A histidine sits among the leucines of one helix at this binding site, with a lysine one turn before it and an arginine one turn after. The helix belongs to our target, a sigma factor-like helix-turn-helix DNA-binding protein from Mycolicibacter.

Target sequence, possibly a single domain: MTTDDQARLRFDSASSALHRDLTPNRTTVAAALAQLSAEHRTLLHRAYYYGWSTEQIAVDLEIAEGSVKTQLHYALRTLQQTLRDMGPVP

Starting minibinder, 84 residues: SEEARILRRILSLLAEIIGLMDEALAHDEQAEYGEGLSPEEKREHRARGARLWRRIYRALAELFQLIRDEPRAVRRRLRREARQ

Predicted starting complex, target first:
Amino acid sequence: MTTDDQARLRFDSASSALHRDLTPNRTTVAAALAQLSAEHRTLLHRAYYYGWSTEQIAVDLEIAEGSVKTQLHYALRTLQQTLRDMGPVP
Amino acid sequence: SEEARILRRILSLLAEIIGLMDEALAHDEQAEYGEGLSPEEKREHRARGARLWRRIYRALAELFQLIRDEPRAVRRRLRREARQ
Repeated sequence: MTTDDQARLRFDSASSALHRDLTPNRTTVAAALAQLSAEHRTLLHRAYYYGWSTEQIAVDLEIAEGSVKTQLHYALRTLQQTLRDMGPVP
Repeated sequence: SEEARILRRILSLLAEIIGLMDEALAHDEQAEYGEGLSPEEKREHRARGARLWRRIYRALAELFQLIRDEPRAVRRRLRREARQ
């Protein structure tokens, strides 16, 4: 399996597996990421792995850029709230 | 502990990104839907929003490095398996 093949396999599974490649508090962050919709996890993946702007993501997904921005904002707020609810850092 | 420090960094960075997005989305909304604004005022909102979105993208990259790449235990395990 070449490096290119491994990157492609990560691309296909990264949206579902993003929460599994986690920080040292991985149980907490993994559980929080699992509560995001698959679509929200995909948005985060494209923003990070591809370095795409919200405009580029909007073109790829064929939705309004404002919708991408709003959904990303909501995904991050959901992640923040979930982390606060599950395992406090004082 | 280092694990608690990393989680605090993630939460701190999340708070920063969300605050920047609150501000950027407000500028984007004024640029698109602002009534009574001159074309120059809409252009100023668009420029401010664009600058904030560039900062947001940079901060997101940092966030995802903290989330995805850096449990030391995962890296050490992957290195150990590769040496097998």

Every structure and binding outcome here comes from prediction rather than measurement.

The binder's first helix lays Leu14, Ile18, Met21 and Leu25 along the target helix bearing that histidine, His73. Its second helix reaches target Thr54, Tyr48 and Val29. Each mutant is made from the best design so far, called the reference, and compared with it.

## Mutant 1: Asp28Leu/Phe64Tyr

If Asp28Leu/Phe64Tyr is applied to the binder, predicted binding drops sharply. Leucine cannot keep Asp28's salt bridge to target Lys69, and binder Leu25 loses that lysine too. On the second helix, Tyr64 stays against target Tyr48 but trades Leu44 for Tyr49. Either the lost charge pair or the added hydroxyl could be responsible.

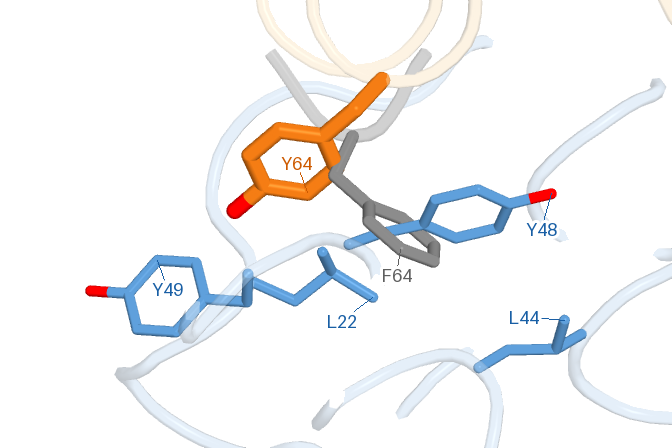
Phe64Tyr, with the old side chain gray, the new one orange, and target residues including Leu44, Tyr48 and Tyr49 blue. Throughout, dashed lines are the polar contacts of just the one model drawn; only those that persist from model to model count as bonds in the text.

## Mutant 2: Met21Ala

The Met21Ala mutant looks, in prediction, like a far worse binder than the reference. Methionine reaches target Leu72, His73 and Leu76, whereas alanine meets only His73. A lone methyl group presumably leaves the leucines poorly covered.

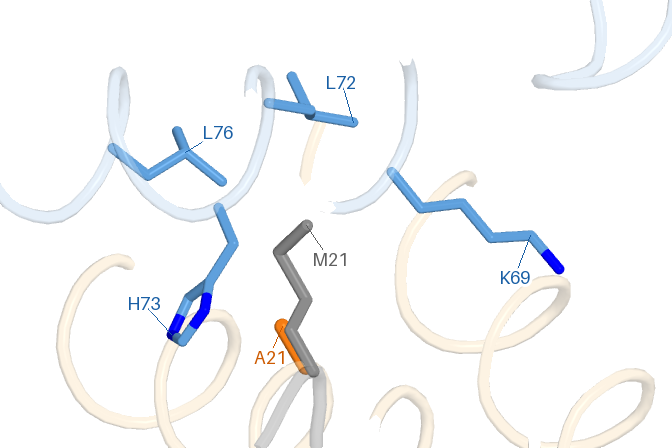
Met21Ala with target Lys69, Leu72, His73 and Leu76.

## Mutant 3: Ile17Lys/Arg77Glu

Against this target, Ile17Lys/Arg77Glu is computed to bind far worse than the reference. Binder Ile17 only grazes target Leu76, and binder Arg77 has no stable target partner. Neither replacement finds one, and the binder shifts position. Lost contacts explain little, although a charge at position 17 might disturb the binder's own packing.

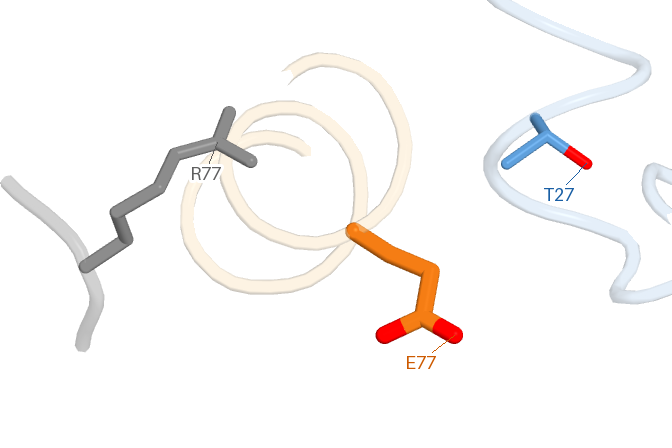
Arg77Glu with target Thr27, the old binder overlaid on the new pose.

## Mutant 4: Ile6Pro/Leu7Ala

The Ile6Pro/Leu7Ala substitutions are roughly neutral for predicted affinity. Early in the first helix, Pro6 gains a contact with target Asn25, while Ala7 keeps Asn25 and adds Val89. The binder moves, and its Trp53 leaves target Thr54. Proline usually disrupts a helix but may be tolerable so near the end.

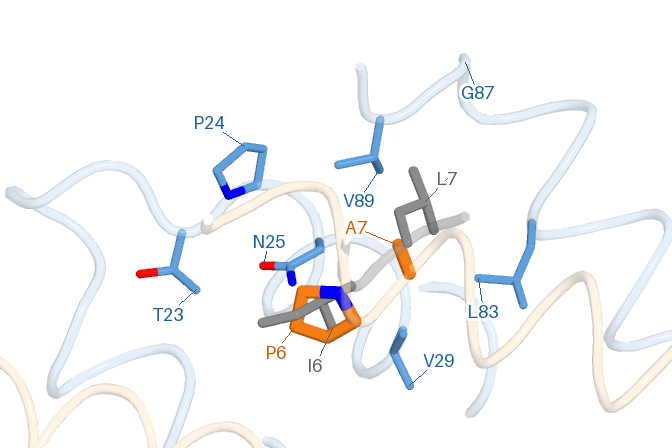
Ile6Pro/Leu7Ala with target residues including Pro24, Asn25 and Val89.

## Mutant 5: Phe64Leu

For Phe64Leu, the computed binding outlook is negative. Leucine still meets target Leu44 and Tyr48, but the binder settles differently. Its Gln65 and Arg68 engage Tyr48, while its Glu3 loses a backbone hydrogen bond to target Asn25. A broad, flat ring may fit this patch better than a smaller, branched side chain.

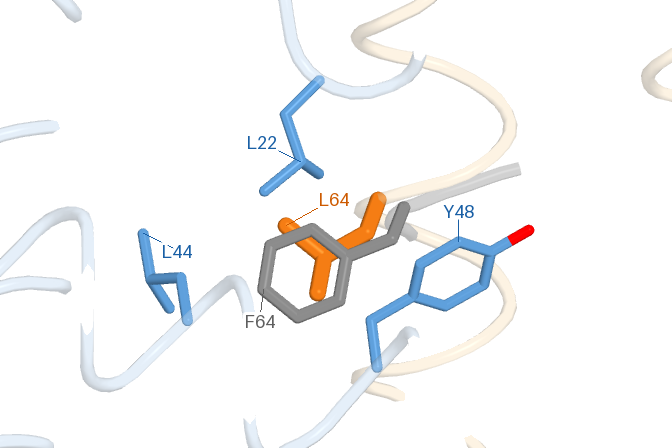
Phe64Leu with target Leu22, Leu44 and Tyr48.

## Mutant 6: Trp53Lys

The Trp53Lys mutant's predicted affinity sinks far below that of the reference. Tryptophan, on the second helix, rests against target Thr54 and Lys69. Lysine removes the ring and could repel Lys69, but the mutant cannot be placed reliably on the target, so its contacts are unknown.

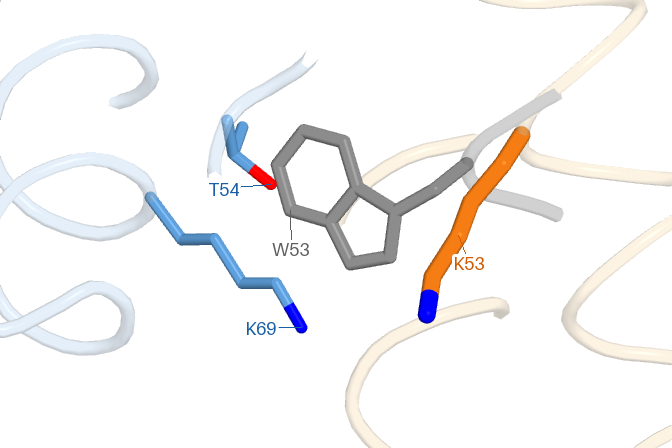
Trp53Lys with target Thr54 and Lys69.

## Mutant 7: Ile67Met

If we introduce Ile67Met, binding is expected to stay about level. The longer methionine keeps isoleucine's contact with target Val29 and extends to Leu33. The cost of ordering a flexible side chain may cancel that gain.

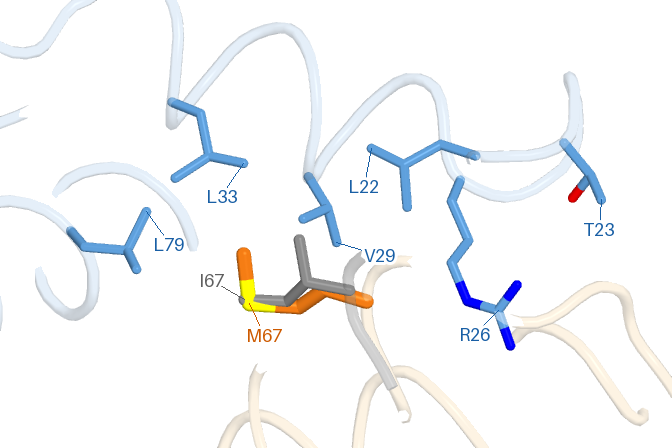
Ile67Met with target residues including Val29 and Leu33.

## Mutant 8: Glu3Asp

As modelled, Glu3Asp looks neither better nor worse than the reference. Glu3 lies against target Pro24 and makes a backbone hydrogen bond to Asn25, while the shorter aspartate merely brushes Thr23. Elsewhere, binder Leu25 loses target Lys69, and the second helix gains contacts with target Ala47 and Tyr48. The contacts of Glu3 seem dispensable.

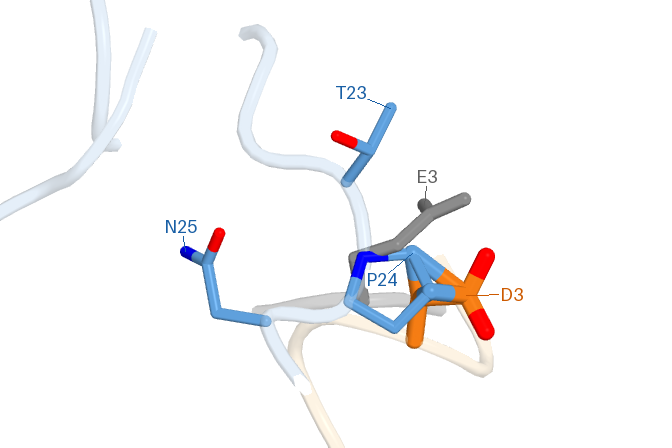
Glu3Asp with target Thr23, Pro24 and Asn25.

## Mutant 9: Phe64Tyr/Gln65Asp

Toward the target, Phe64Tyr/Gln65Asp is predicted to be a worse binder than the reference. Position 64 still touches target Leu44 and Tyr48, and position 65 still skims Tyr48, so the contacts offer no explanation. Tyr64 also appears in mutant 1, but neither mutant isolates its effect.

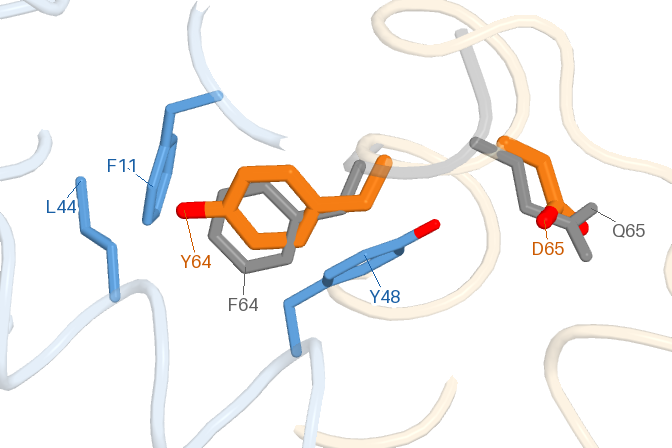
Phe64Tyr/Gln65Asp with target Phe11, Leu44 and Tyr48.

## Mutant 10: Tyr57Arg

The Tyr57Arg substitution enhances predicted affinity. On the second helix, tyrosine leans on target Ser53 and Thr54 and hydrogen-bonds to the latter. Arginine keeps Ser53 and bonds instead to the backbone of target Gly51, while binder Glu3 loses its bond to target Asn25. A long, flexible hydrogen-bond donor plausibly suits a carbonyl in this loop. This mutant becomes the reference.

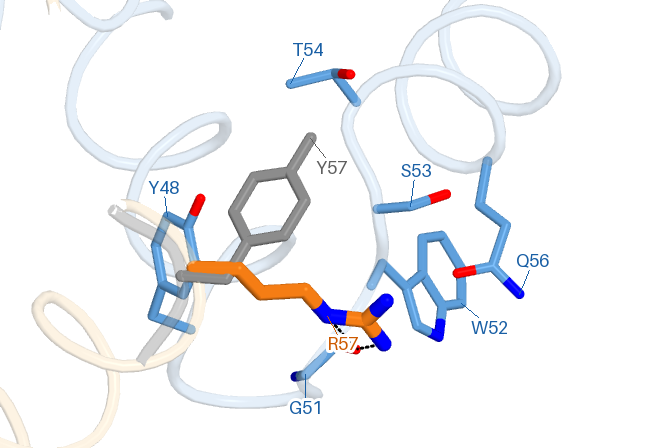
Tyr57Arg with target residues including Gly51, Ser53 and Thr54.

## Mutant 11: Asp22Glu

The predicted binding outlook for Asp22Glu is neutral. In the current reference, Asp22 hydrogen-bonds to target His73. Glutamate, one carbon longer, keeps that bond, lies against the histidine and forms a salt bridge with target Arg77. Exposed charge pairs often gain little over their interactions with water, which may apply here.

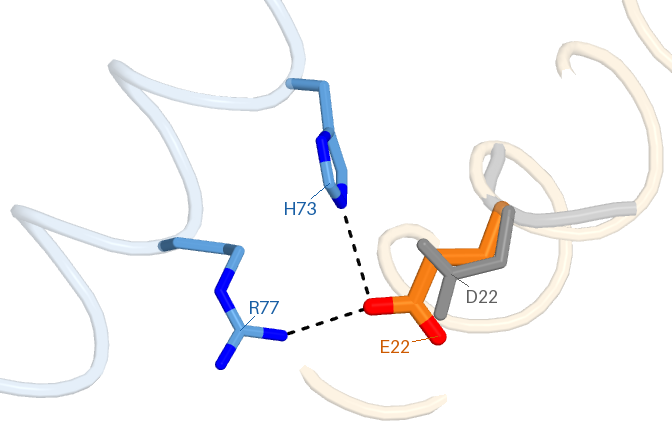
Asp22Glu with target His73 and Arg77.

## Mutant 12: Ile56Leu

Ile56Leu looks like a weaker binder than the reference in the prediction. Neither side chain holds a lasting contact with the target, and binder Glu3 even regains its bond to target Asn25. The contacts do not explain the loss, which might arise in the packing between the binder's helices.

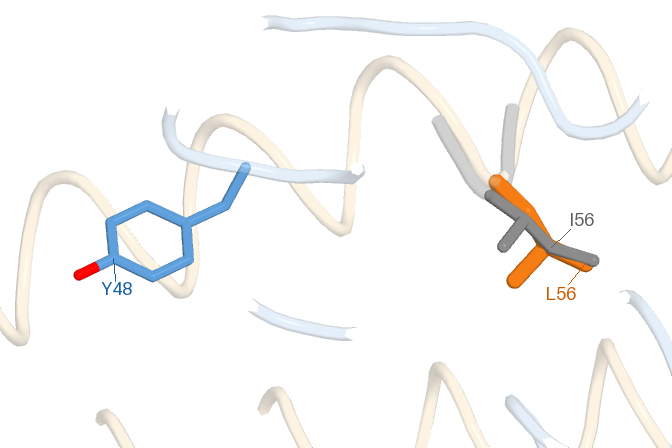
Ile56Leu with target Tyr48.

## Mutant 13: Ile18Val/Leu25Val

For this target, Ile18Val/Leu25Val is modelled as a far poorer binder than the reference. Position 18 keeps target Leu76 and Arg77 but loses Gln80. Position 25, formerly against target Lys69 and His73, now scarcely reaches the histidine. Binder Phe64 gains target Ala47, yet the first helix apparently needs the longer side chain at one or both positions.

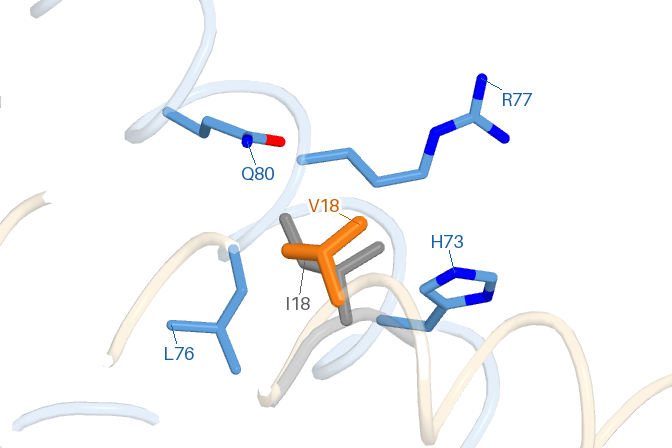
Ile18Val with target His73, Leu76, Arg77 and Gln80.

## Mutant 14: Asp22Glu/Pro71Glu

With Asp22Glu/Pro71Glu, predicted affinity rises above that of the reference. Glu22 again adds packing with target His73 and a salt bridge to Arg77. Glu71 meets target Thr27, where proline had no steady partner. Binder Leu7 also gains target Thr28, and binder Ile10 and Glu70 gain target Val29.

Since Asp22Glu alone is neutral, the gain points to Pro71Glu, by itself or in combination. Removing proline may let the second helix settle against the target. Both changes pass into the new reference.

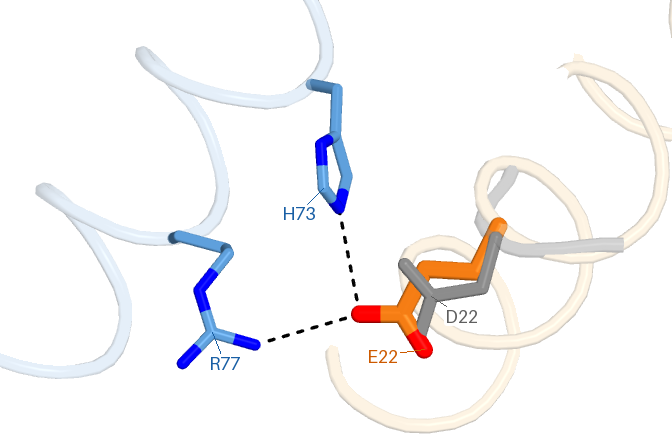
Asp22Glu in the double mutant, with target His73 and Arg77.

## Mutant 15: Ala15Ser

If Ala15Ser is applied, computed binding stays about flat. Alanine, on the first helix, only just reaches target Gln80, and serine hydrogen-bonds to it. The new bond may simply replace one to water. The reference keeps alanine.

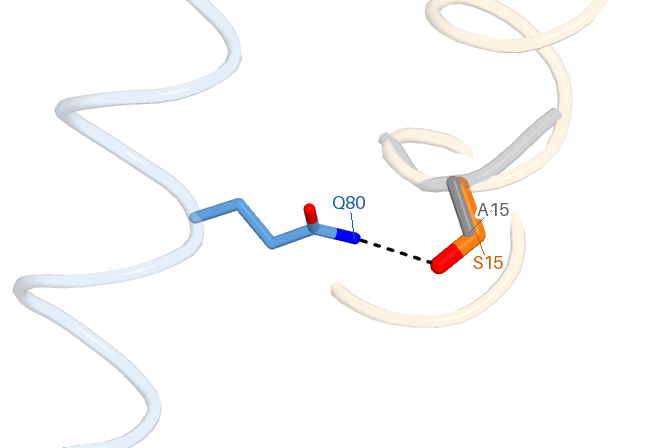
Ala15Ser with target Gln80, the old binder overlaid on the new pose.

## Mutant 16: Ile67Phe

The modelled Ile67Phe mutant looks like a better binder than the reference. Phenylalanine keeps target Val29 and adds Leu33, while binder Arg8 gains target Pro90. Methionine reaches the same pair without benefit in mutant 7, so the ring's rigidity may matter, though the reference has changed in between. Phe67 is carried forward.

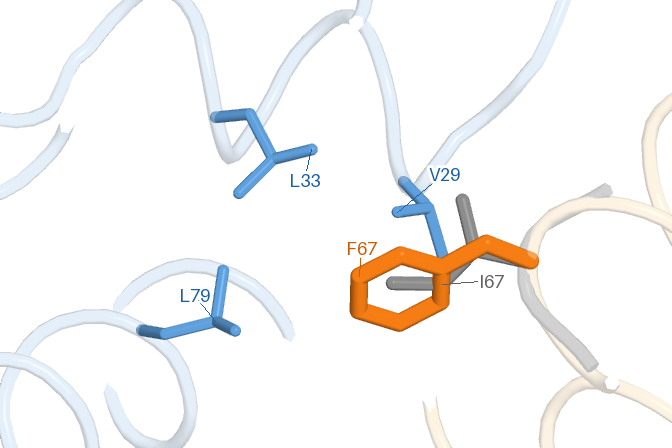
Ile67Phe with target Val29, Leu33 and Leu79.

## Mutant 17: Glu70Pro

Against the target, Glu70Pro is predicted to bind far worse than the reference. Glu70 nestles against target Thr27 and Val29 and hydrogen-bonds to the backbone of Thr28 and Val29. These begin a helix, where free amide groups welcome a carboxylate. Proline loses all this and may also bend the binder's helix. The binder shifts, its Arg8 leaving target Pro90 and its Val74 leaving target Thr27.

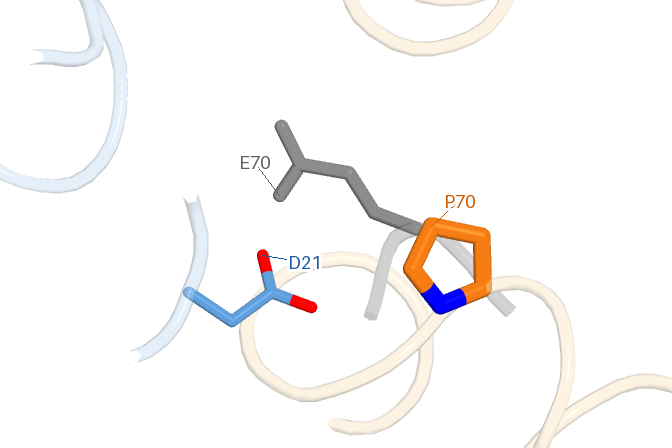
Glu70Pro with target Asp21, the old binder overlaid on the new pose.

## Mutant 18: Met21Tyr

The Met21Tyr substitution reduces predicted affinity. Tyrosine retains target His73 and Leu76 but exchanges Leu72 for Lys69. Binder Glu22 and Arg57 lose their hydrogen bonds to target His73 and Gly51, and binder Trp53 loses target Thr54. Since alanine also fares poorly, this position seems to need both reach and flexibility.

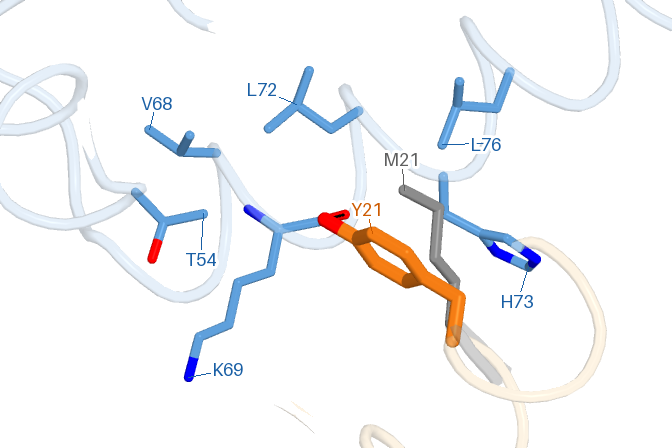
Met21Tyr with target residues including Lys69, Leu72, His73 and Leu76.

## What the target asks of a binder

The best design is mutant 16, which carries Asp22Glu/Tyr57Arg/Ile67Phe/Pro71Glu and is predicted to bind far better than the start.

Final sequence: SEEARILRRILSLLAEIIGLMEEALAHDEQAEYGEGLSPEEKREHRARGARLWRRIRRALAELFQLFRDEERAVRRRLRREARQ

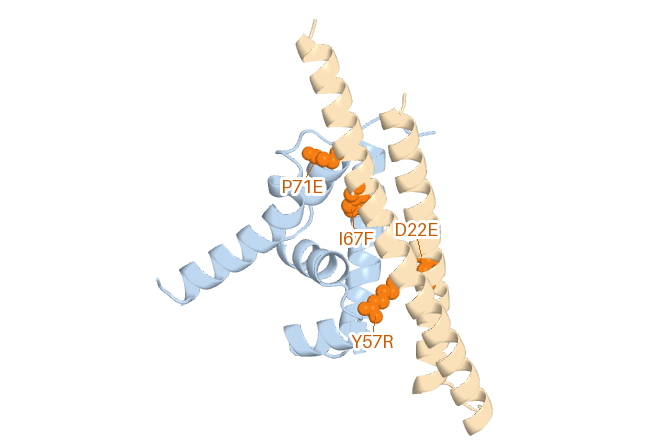
The final complex, with the target pale blue, the binder pale orange and the side chains that differ from the start as orange spheres.

On the binder's first helix, the predictions favor a hydrophobic ridge of Leu14, Ile18, Met21 and Leu25 along the target helix from Lys69 to Gln80. Methionine suits position 21 better than alanine or tyrosine. Acids border the ridge, with either aspartate or glutamate at 22 facing target His73, and Asp28 facing target Lys69.

On the second helix, they favor aromatic rings: Trp53 against target Thr54 and Lys69, Phe64 against Tyr48, and Phe67 against Val29 and Leu33. They also favor side chains that bond to the target's backbone, Arg57 at the Gly51 loop and Glu70 at Thr28 and Val29. Glutamate is preferred to proline at 71, at least alongside Glu22.

The predictions argue against shortening the ridge, against lysine at 53, leucine at 64 or proline at 70, and against assuming that a residue outside the interface, such as binder Ile56, is free to change. An added contact alone does not ensure stronger predicted binding.